# A minibinder on the surface of peptide deformylase

The starting design is a 66-residue minibinder that lays three strands and the tip of a helix against bacterial peptide deformylase.

Target sequence: MQNERNKAGSGEPQPMRKVLDCDSPILRKKSKPITKIDDDLIDLIKEMFVIMKTTAPKGIGFAAPQIGELIRLVVIDYGEGEMVFINPEILSREGECIYKEGCLSIPGLWADVKRAEKIRFACTNLRGKRVEGEATGILARVLQHEIDHLDGKLFTDYIEPGQEIELDEGVTLPKRFQEKLMKGDKK

Starting binder sequence: LGGRRWSEVAAEARRKVREYLSREEGYPLDAPLEFIPQAWAEEDGIDVVVYVIAPDGRRYLLDIHL

Predicted structure:
Amino acid sequence: MQNERNKAGSGEPQPMRKVLDCDSPILRKKSKPITKIDDDLIDLIKEMFVIMKTTAPKGIGFAAPQIGELIRLVVIDYGEGEMVFINPEILSREGECIYKEGCLSIPGLWADVKRAEKIRFACTNLRGKRVEGEATGILARVLQHEIDHLDGKLFTDYIEPGQEIELDEGVTLPKRFQEKLMKGDKK
Amino acid sequence: LGGRRWSEVAAEARRKVREYLSREEGYPLDAPLEFIPQAWAEEDGIDVVVYVIAPDGRRYLLDIHL
């Protein structure tokens, strides 16, 4: 909760939340809109950036459901600085491109995913005002990936039967994904 | 963002916030402030909203136009 700075060092530090893996049913639920922008939300945003920065490999996008919070909050940093998206919504999609994606909730799995090349989007700023923007390139890619999390979608949903995947050395997929992805069966 | 990179917009916003808070609240210009900025393009520039946490625990929500 609020840090007031008067918390003596005697208080226990809050443990950082852990990233949920792809077997967690929470990742398939739809997240609720954020209606209050308060200090607790700010603290959560900061925690999400810390978690994303400490993953191996370092995450570039992160959605609140991945730590068990079913709210429409996304954070992004792909090397241009920290970005926050509250209640992000895609308004339009244009073009297509293929990009190799990975996910903090499915460590060590990588696969090509087709998505829009350019998007228009809306979100809520820290004053609670609706704002709109456009994204291309890596930002468009990551934002589409993270917004899917808010709707209970995983990037592996786009992998076609028989499609080639990449696994990091020593990584074992959950059995559910192994059967689906390795058999080449249709979804 | 009007042809500007996010890193450049964020850096300029942080500088303006540091100057403002130093003048109005007395923080050193190099104080360890924490920033959470958002920006969007407007016809006449870039609007930025910055949430700031100062080292004494005070919190500010500031609007910057670039």

The binder's R5, W6 and S7 meet the target's E80 to M83. Its E34, I36, Y51, I53 and R59 face the target helix carrying D39, I42, D43, I45 and K46. Its Q38, W40, V49, L61 and D63 gather around the target's N125, L126 and R127.

Every structure, and every gain or loss described here, comes from computation, with nothing measured. Each candidate is made from the best design so far and compared with it.

## The binder's strands and helix tip

The first candidate changes E to A at position 34 and L to M at position 61, and is predicted to diminish binding. On the first strand, alanine cannot keep E34's salt bridge to the target's K46. On the third, methionine preserves leucine's contacts with the target's L126 and R127, so the lost charge pair is the likelier cause.

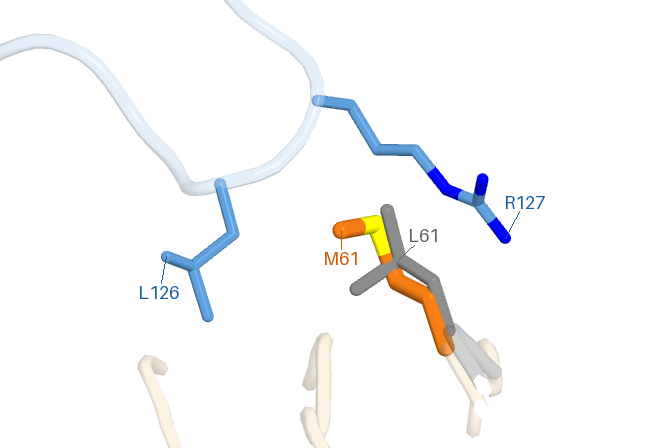
L to M at position 61 beside the target's L126 and R127, with the old side chain gray, the new one orange and target residues blue. Each close-up shows one of several predicted models, with close polar atoms joined by dashes; the text goes by what most predictions agree on, which may be fewer bonds.

Two helix replacements, W to F at position 6 and E to Y at position 25, are predicted to boost binding. Phenylalanine stays against the target's G81 and M83, but gives up tryptophan's contact with E80 and its hydrogen bond to the E82 backbone. Position 25 makes no lasting target contact either way. A smaller ring may suffice here, though the contacts do not explain the gain. Both replacements carry forward.

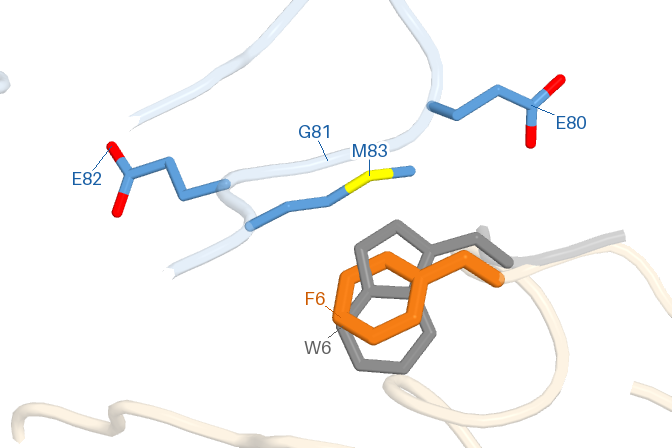
W to F at position 6, with the target's E80, G81, E82 and M83.

With F to E at position 6 and R to K at position 59, predicted binding diminishes sharply. The candidate cannot be placed reliably on the target. Glutamate would put a negative charge near the target's E80 and E82, where a ring had been. Lysine on the third strand keeps the positive charge, but may not bridge the target's D39 and D43 as arginine does.

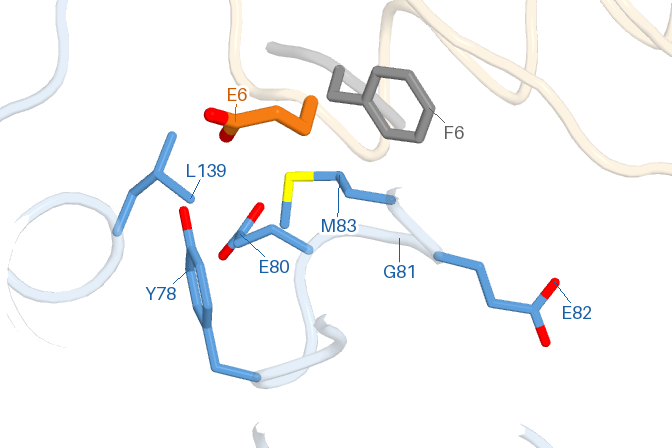
F to E at position 6, with the target's Y78, E80, G81, E82, M83 and L139.

Changing S to D at position 7 and Y to E at position 51 is predicted to diminish binding greatly, and leaves the binding geometry uncertain. S7 hydrogen-bonds to the target's E80, while Y51, on the second strand, bonds to its D39 and rests against I42. Each replacement would set an acid beside an acid, making repulsion a plausible cause.

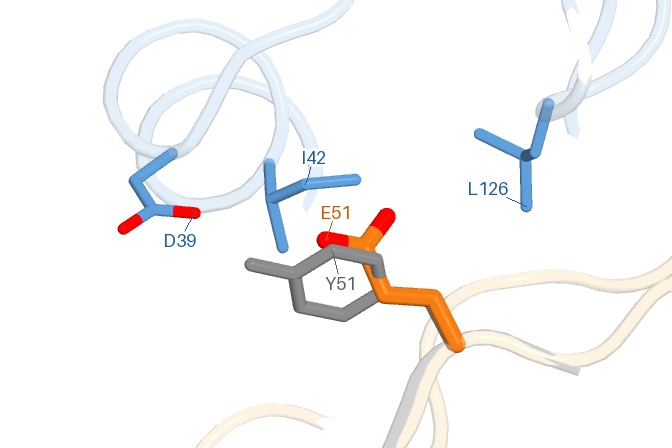
Y to E at position 51, laid onto the earlier design's pose, with the target's D39, I42 and L126.

## The target's loops and neighboring strands

Next come S to E at position 7 and Q to D at position 38, which are predicted to diminish binding. E7 loses serine's hydrogen bonds and sits close to the like charge of the target's E80. On the first strand, Q38 bonds to the backbone of the target's V84 and L126, but the shorter aspartate keeps only the L126 bond. The binder shifts, and its W40 leaves the target's N125 and V131.

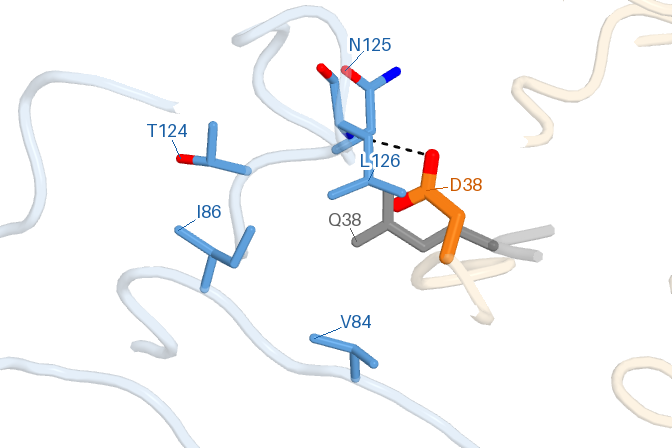
Q to D at position 38, with the target's V84, I86, T124, N125 and L126.

Replacing I with Y at position 36 and L with I at position 61 is predicted to diminish binding. On the first strand, tyrosine trades contact with the target's I42 for its F49. I61 keeps the backbone hydrogen bond to the target's R127 but loses L126, and the binder's I53 parts from the target's K46. Both new side chains stay largely nonpolar, so shape may be the problem.

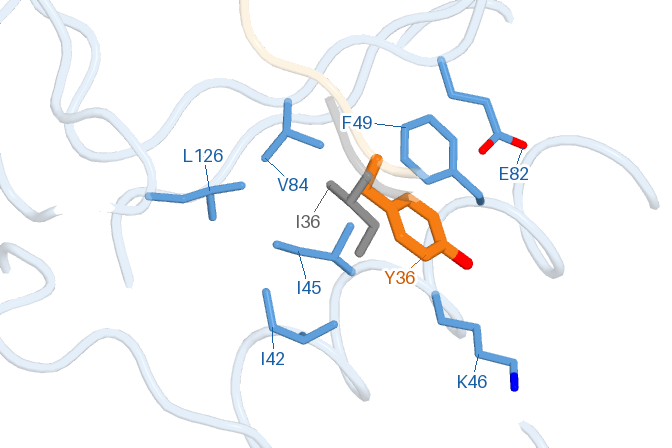
I to Y at position 36, with the target's I42, I45, K46, F49, E82, V84 and L126.

For S to V at position 7 with W to L at position 40, the prediction is diminished binding. Valine has no hydroxyl to offer the target's E80 and only grazes it. At the end of the first strand, tryptophan's broad ring covers the target's N125 and V131, whereas leucine finds no consistent partner. Either loss could matter.

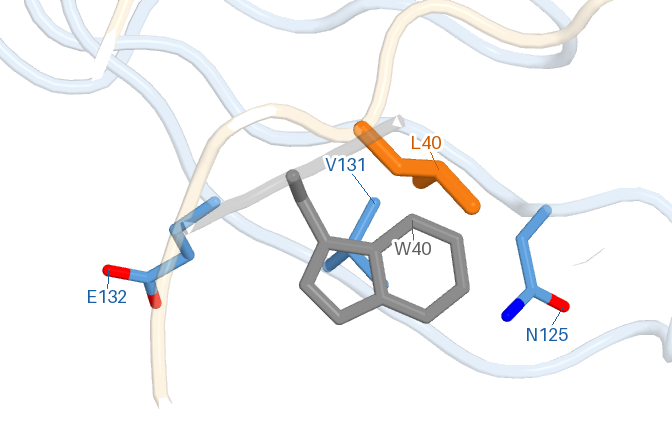
W to L at position 40, with the target's N125, V131 and E132.

## The center and edges of the interface

A candidate with G to K at position 2 and Y to H at position 51 is predicted to boost binding. Position 2, in the opening loop, has no sustained target contact before or after. Histidine keeps a ring against the target's I42 but drops the hydrogen bond to D39, and the binder's I36 picks up the target's I45. The smaller ring may let this patch settle, or lysine may suit the acidic surroundings. Both replacements are kept.

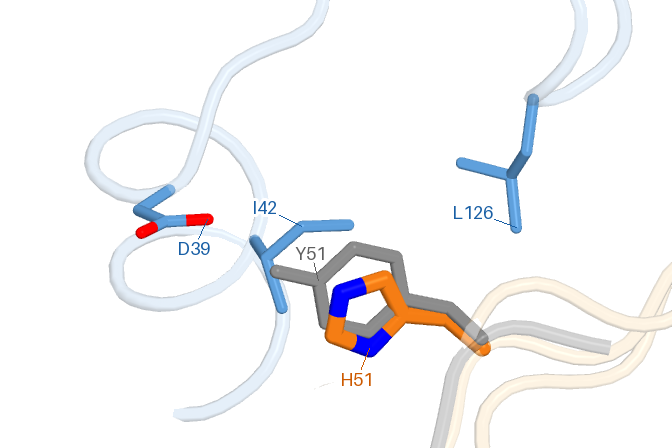
Y to H at position 51, with the target's D39, I42 and L126.

Predicted binding diminishes steeply with E to F at position 34 and L to E at position 61. No dependable placement emerges. Phenylalanine cannot form the salt bridge to the target's K46. Glutamate might seem a partner for the target's R127, but it replaces a leucine lying against L126, where a charge would probably be costly.

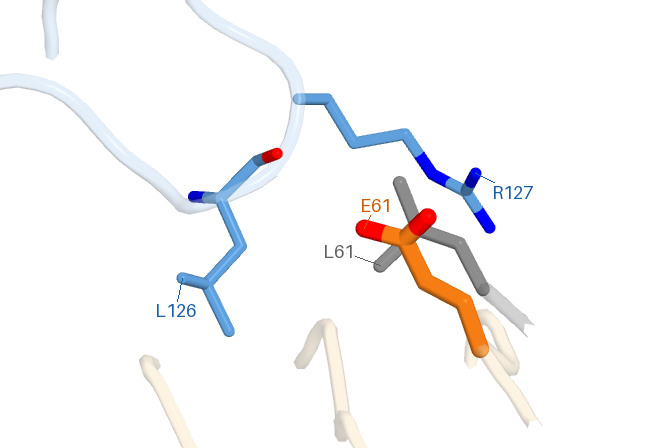
L to E at position 61, with the target's L126 and R127.

The pair R to K at position 5 and E to H at position 42 is predicted to diminish binding. R5, just before the helix, lies along the target's E80 and forms a salt bridge with it. Lysine hardly reaches E80, and the binder's S7 also loses a hydrogen bond there. The binder's E42 only brushes the target's K129, and histidine loses even that. Arginine's reach may be the larger loss.

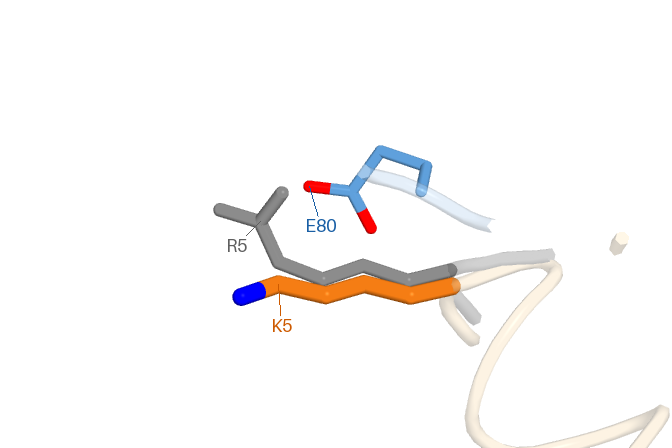
R to K at position 5, with the target's E80.

## The target helix and the strands facing it

Changing F to Q at position 6 and R to D at position 59 is predicted to diminish binding severely. The model finds no convincing arrangement. Glutamine removes the ring from the target's E80, G81 and M83, while aspartate would turn the attraction to its D39 and D43 into repulsion. As in the earlier candidate altering these positions, their effects cannot be separated.

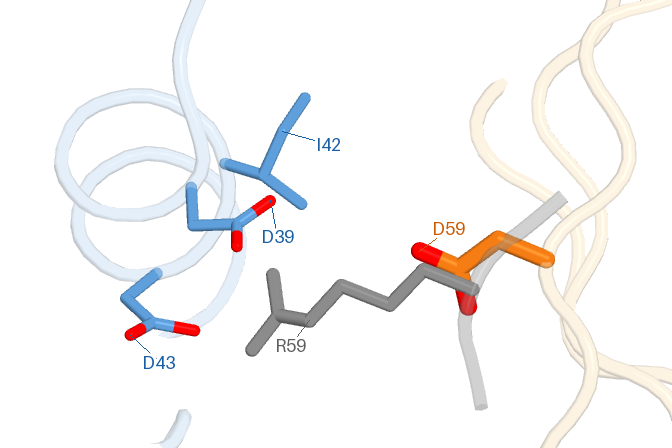
R to D at position 59, with the target's D39, I42 and D43.

I to Y at position 36 returns, now with L to W at position 62, and is predicted to diminish binding greatly. Tyrosine touches the target's I45, K46 and F49, but again leaves I42, and the binder's I53 again loses the target's K46. Position 62, on the third strand, only skims the target's R127 with either residue. The repeated pattern suggests tyrosine fits poorly, though it does not explain the size of the drop.

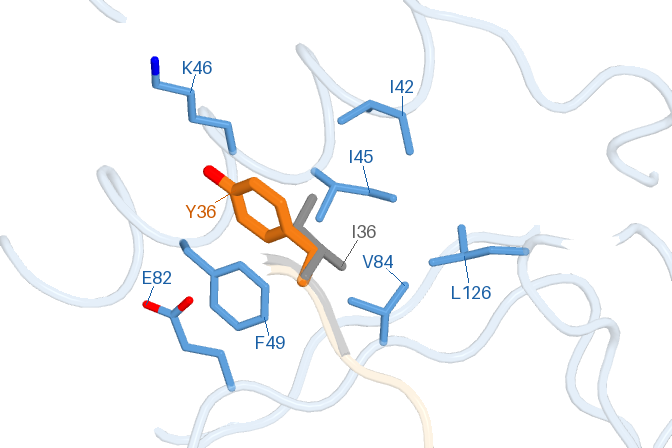
I to Y at position 36, with the target's I42, I45, K46, F49, E82, V84 and L126.

Combining E to F at position 34 with H to Y at position 51 is predicted to diminish binding. Tyrosine restores the hydrogen bond to the target's D39. Phenylalanine leans on its K46 without a salt bridge, and the binder's I53 loses that lysine. Since F34 appears here with a milder penalty, glutamate at 61 probably contributed to the earlier steep drop.

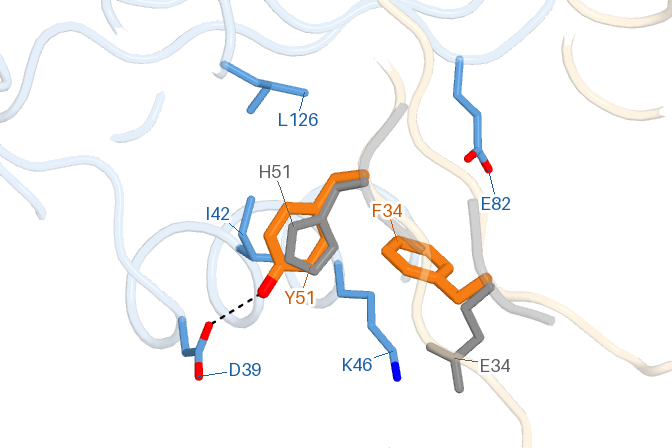
H to Y at position 51 and E to F at position 34, with the target's D39, I42, K46, E82 and L126.

With E to W at position 34 and R to N at position 59, predicted binding diminishes sharply. Tryptophan rests on the target's K46 but cannot pair with its charge. The short, neutral asparagine leaves the target's D39 and D43 and only brushes its N3. The binder thus loses its salt bridges to this helix, a likely reason for the drop.

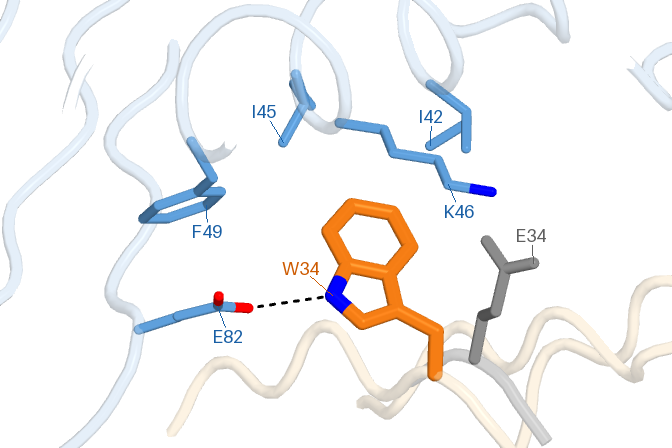
E to W at position 34, with the target's I42, I45, K46, F49 and E82.

Changing P to I at position 37 and V to A at position 50 is predicted to boost binding. Position 37, on the first strand, just grazes the target's E82 with either residue, and position 50, on the second, has no persistent target contact. Direct contacts do not explain the gain, though removing proline may favor a more regular strand. Both replacements are kept.

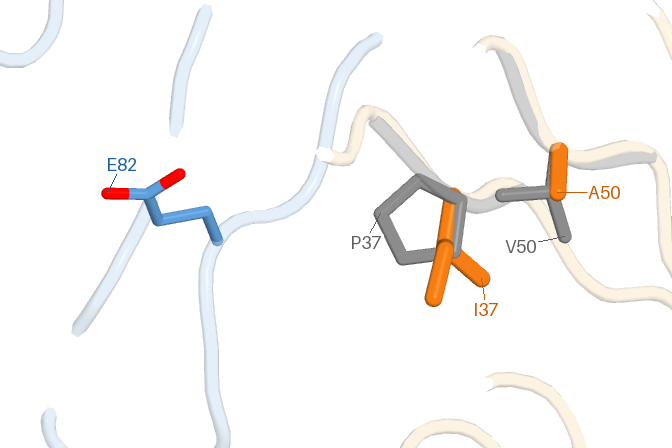
P to I at position 37 and V to A at position 50, with the target's E82.

## The whole interface

This last candidate is the best overall, with a confidently modelled interface and much stronger predicted binding than the start. It carries K2, F6, Y25, I37, A50 and H51.

Final binder sequence: LKGRRFSEVAAEARRKVREYLSREYGYPLDAPLEFIIQAWAEEDGIDVVAHVIAPDGRRYLLDIHL

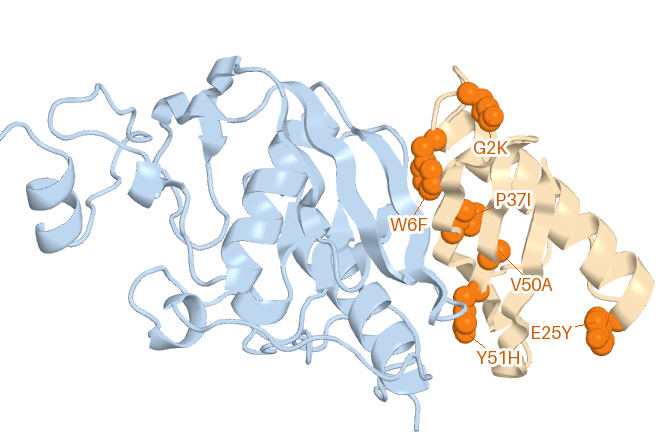
The final complex, with the target pale blue, the binder pale orange and side chains that differ from the start as orange spheres.

Because replacements come in pairs, preferences at single positions remain inferences. Along the target helix, the predictions favor complementary charges around a nonpolar center: binder R59 for the target's D39 and D43, E34 for its K46, and I36 and H51 against its I42. At the target's E80 to M83, they favor arginine at binder position 5, an aromatic ring at 6 and a small hydrogen-bonding serine at 7.

Around the target's L126, they favor binder Q38 for backbone hydrogen bonds, W40 to cover N125 and V131, and leucine at 61. The binder's V49 and I53 add nonpolar contact and D63 pairs with the target's R127, though none of these is varied.

The predictions disfavor acids at binder positions 6, 7, 38, 51, 59 and 61, tyrosine at 36, lysine in place of the interface arginines, and trading the salt bridge at 34 for nonpolar contact.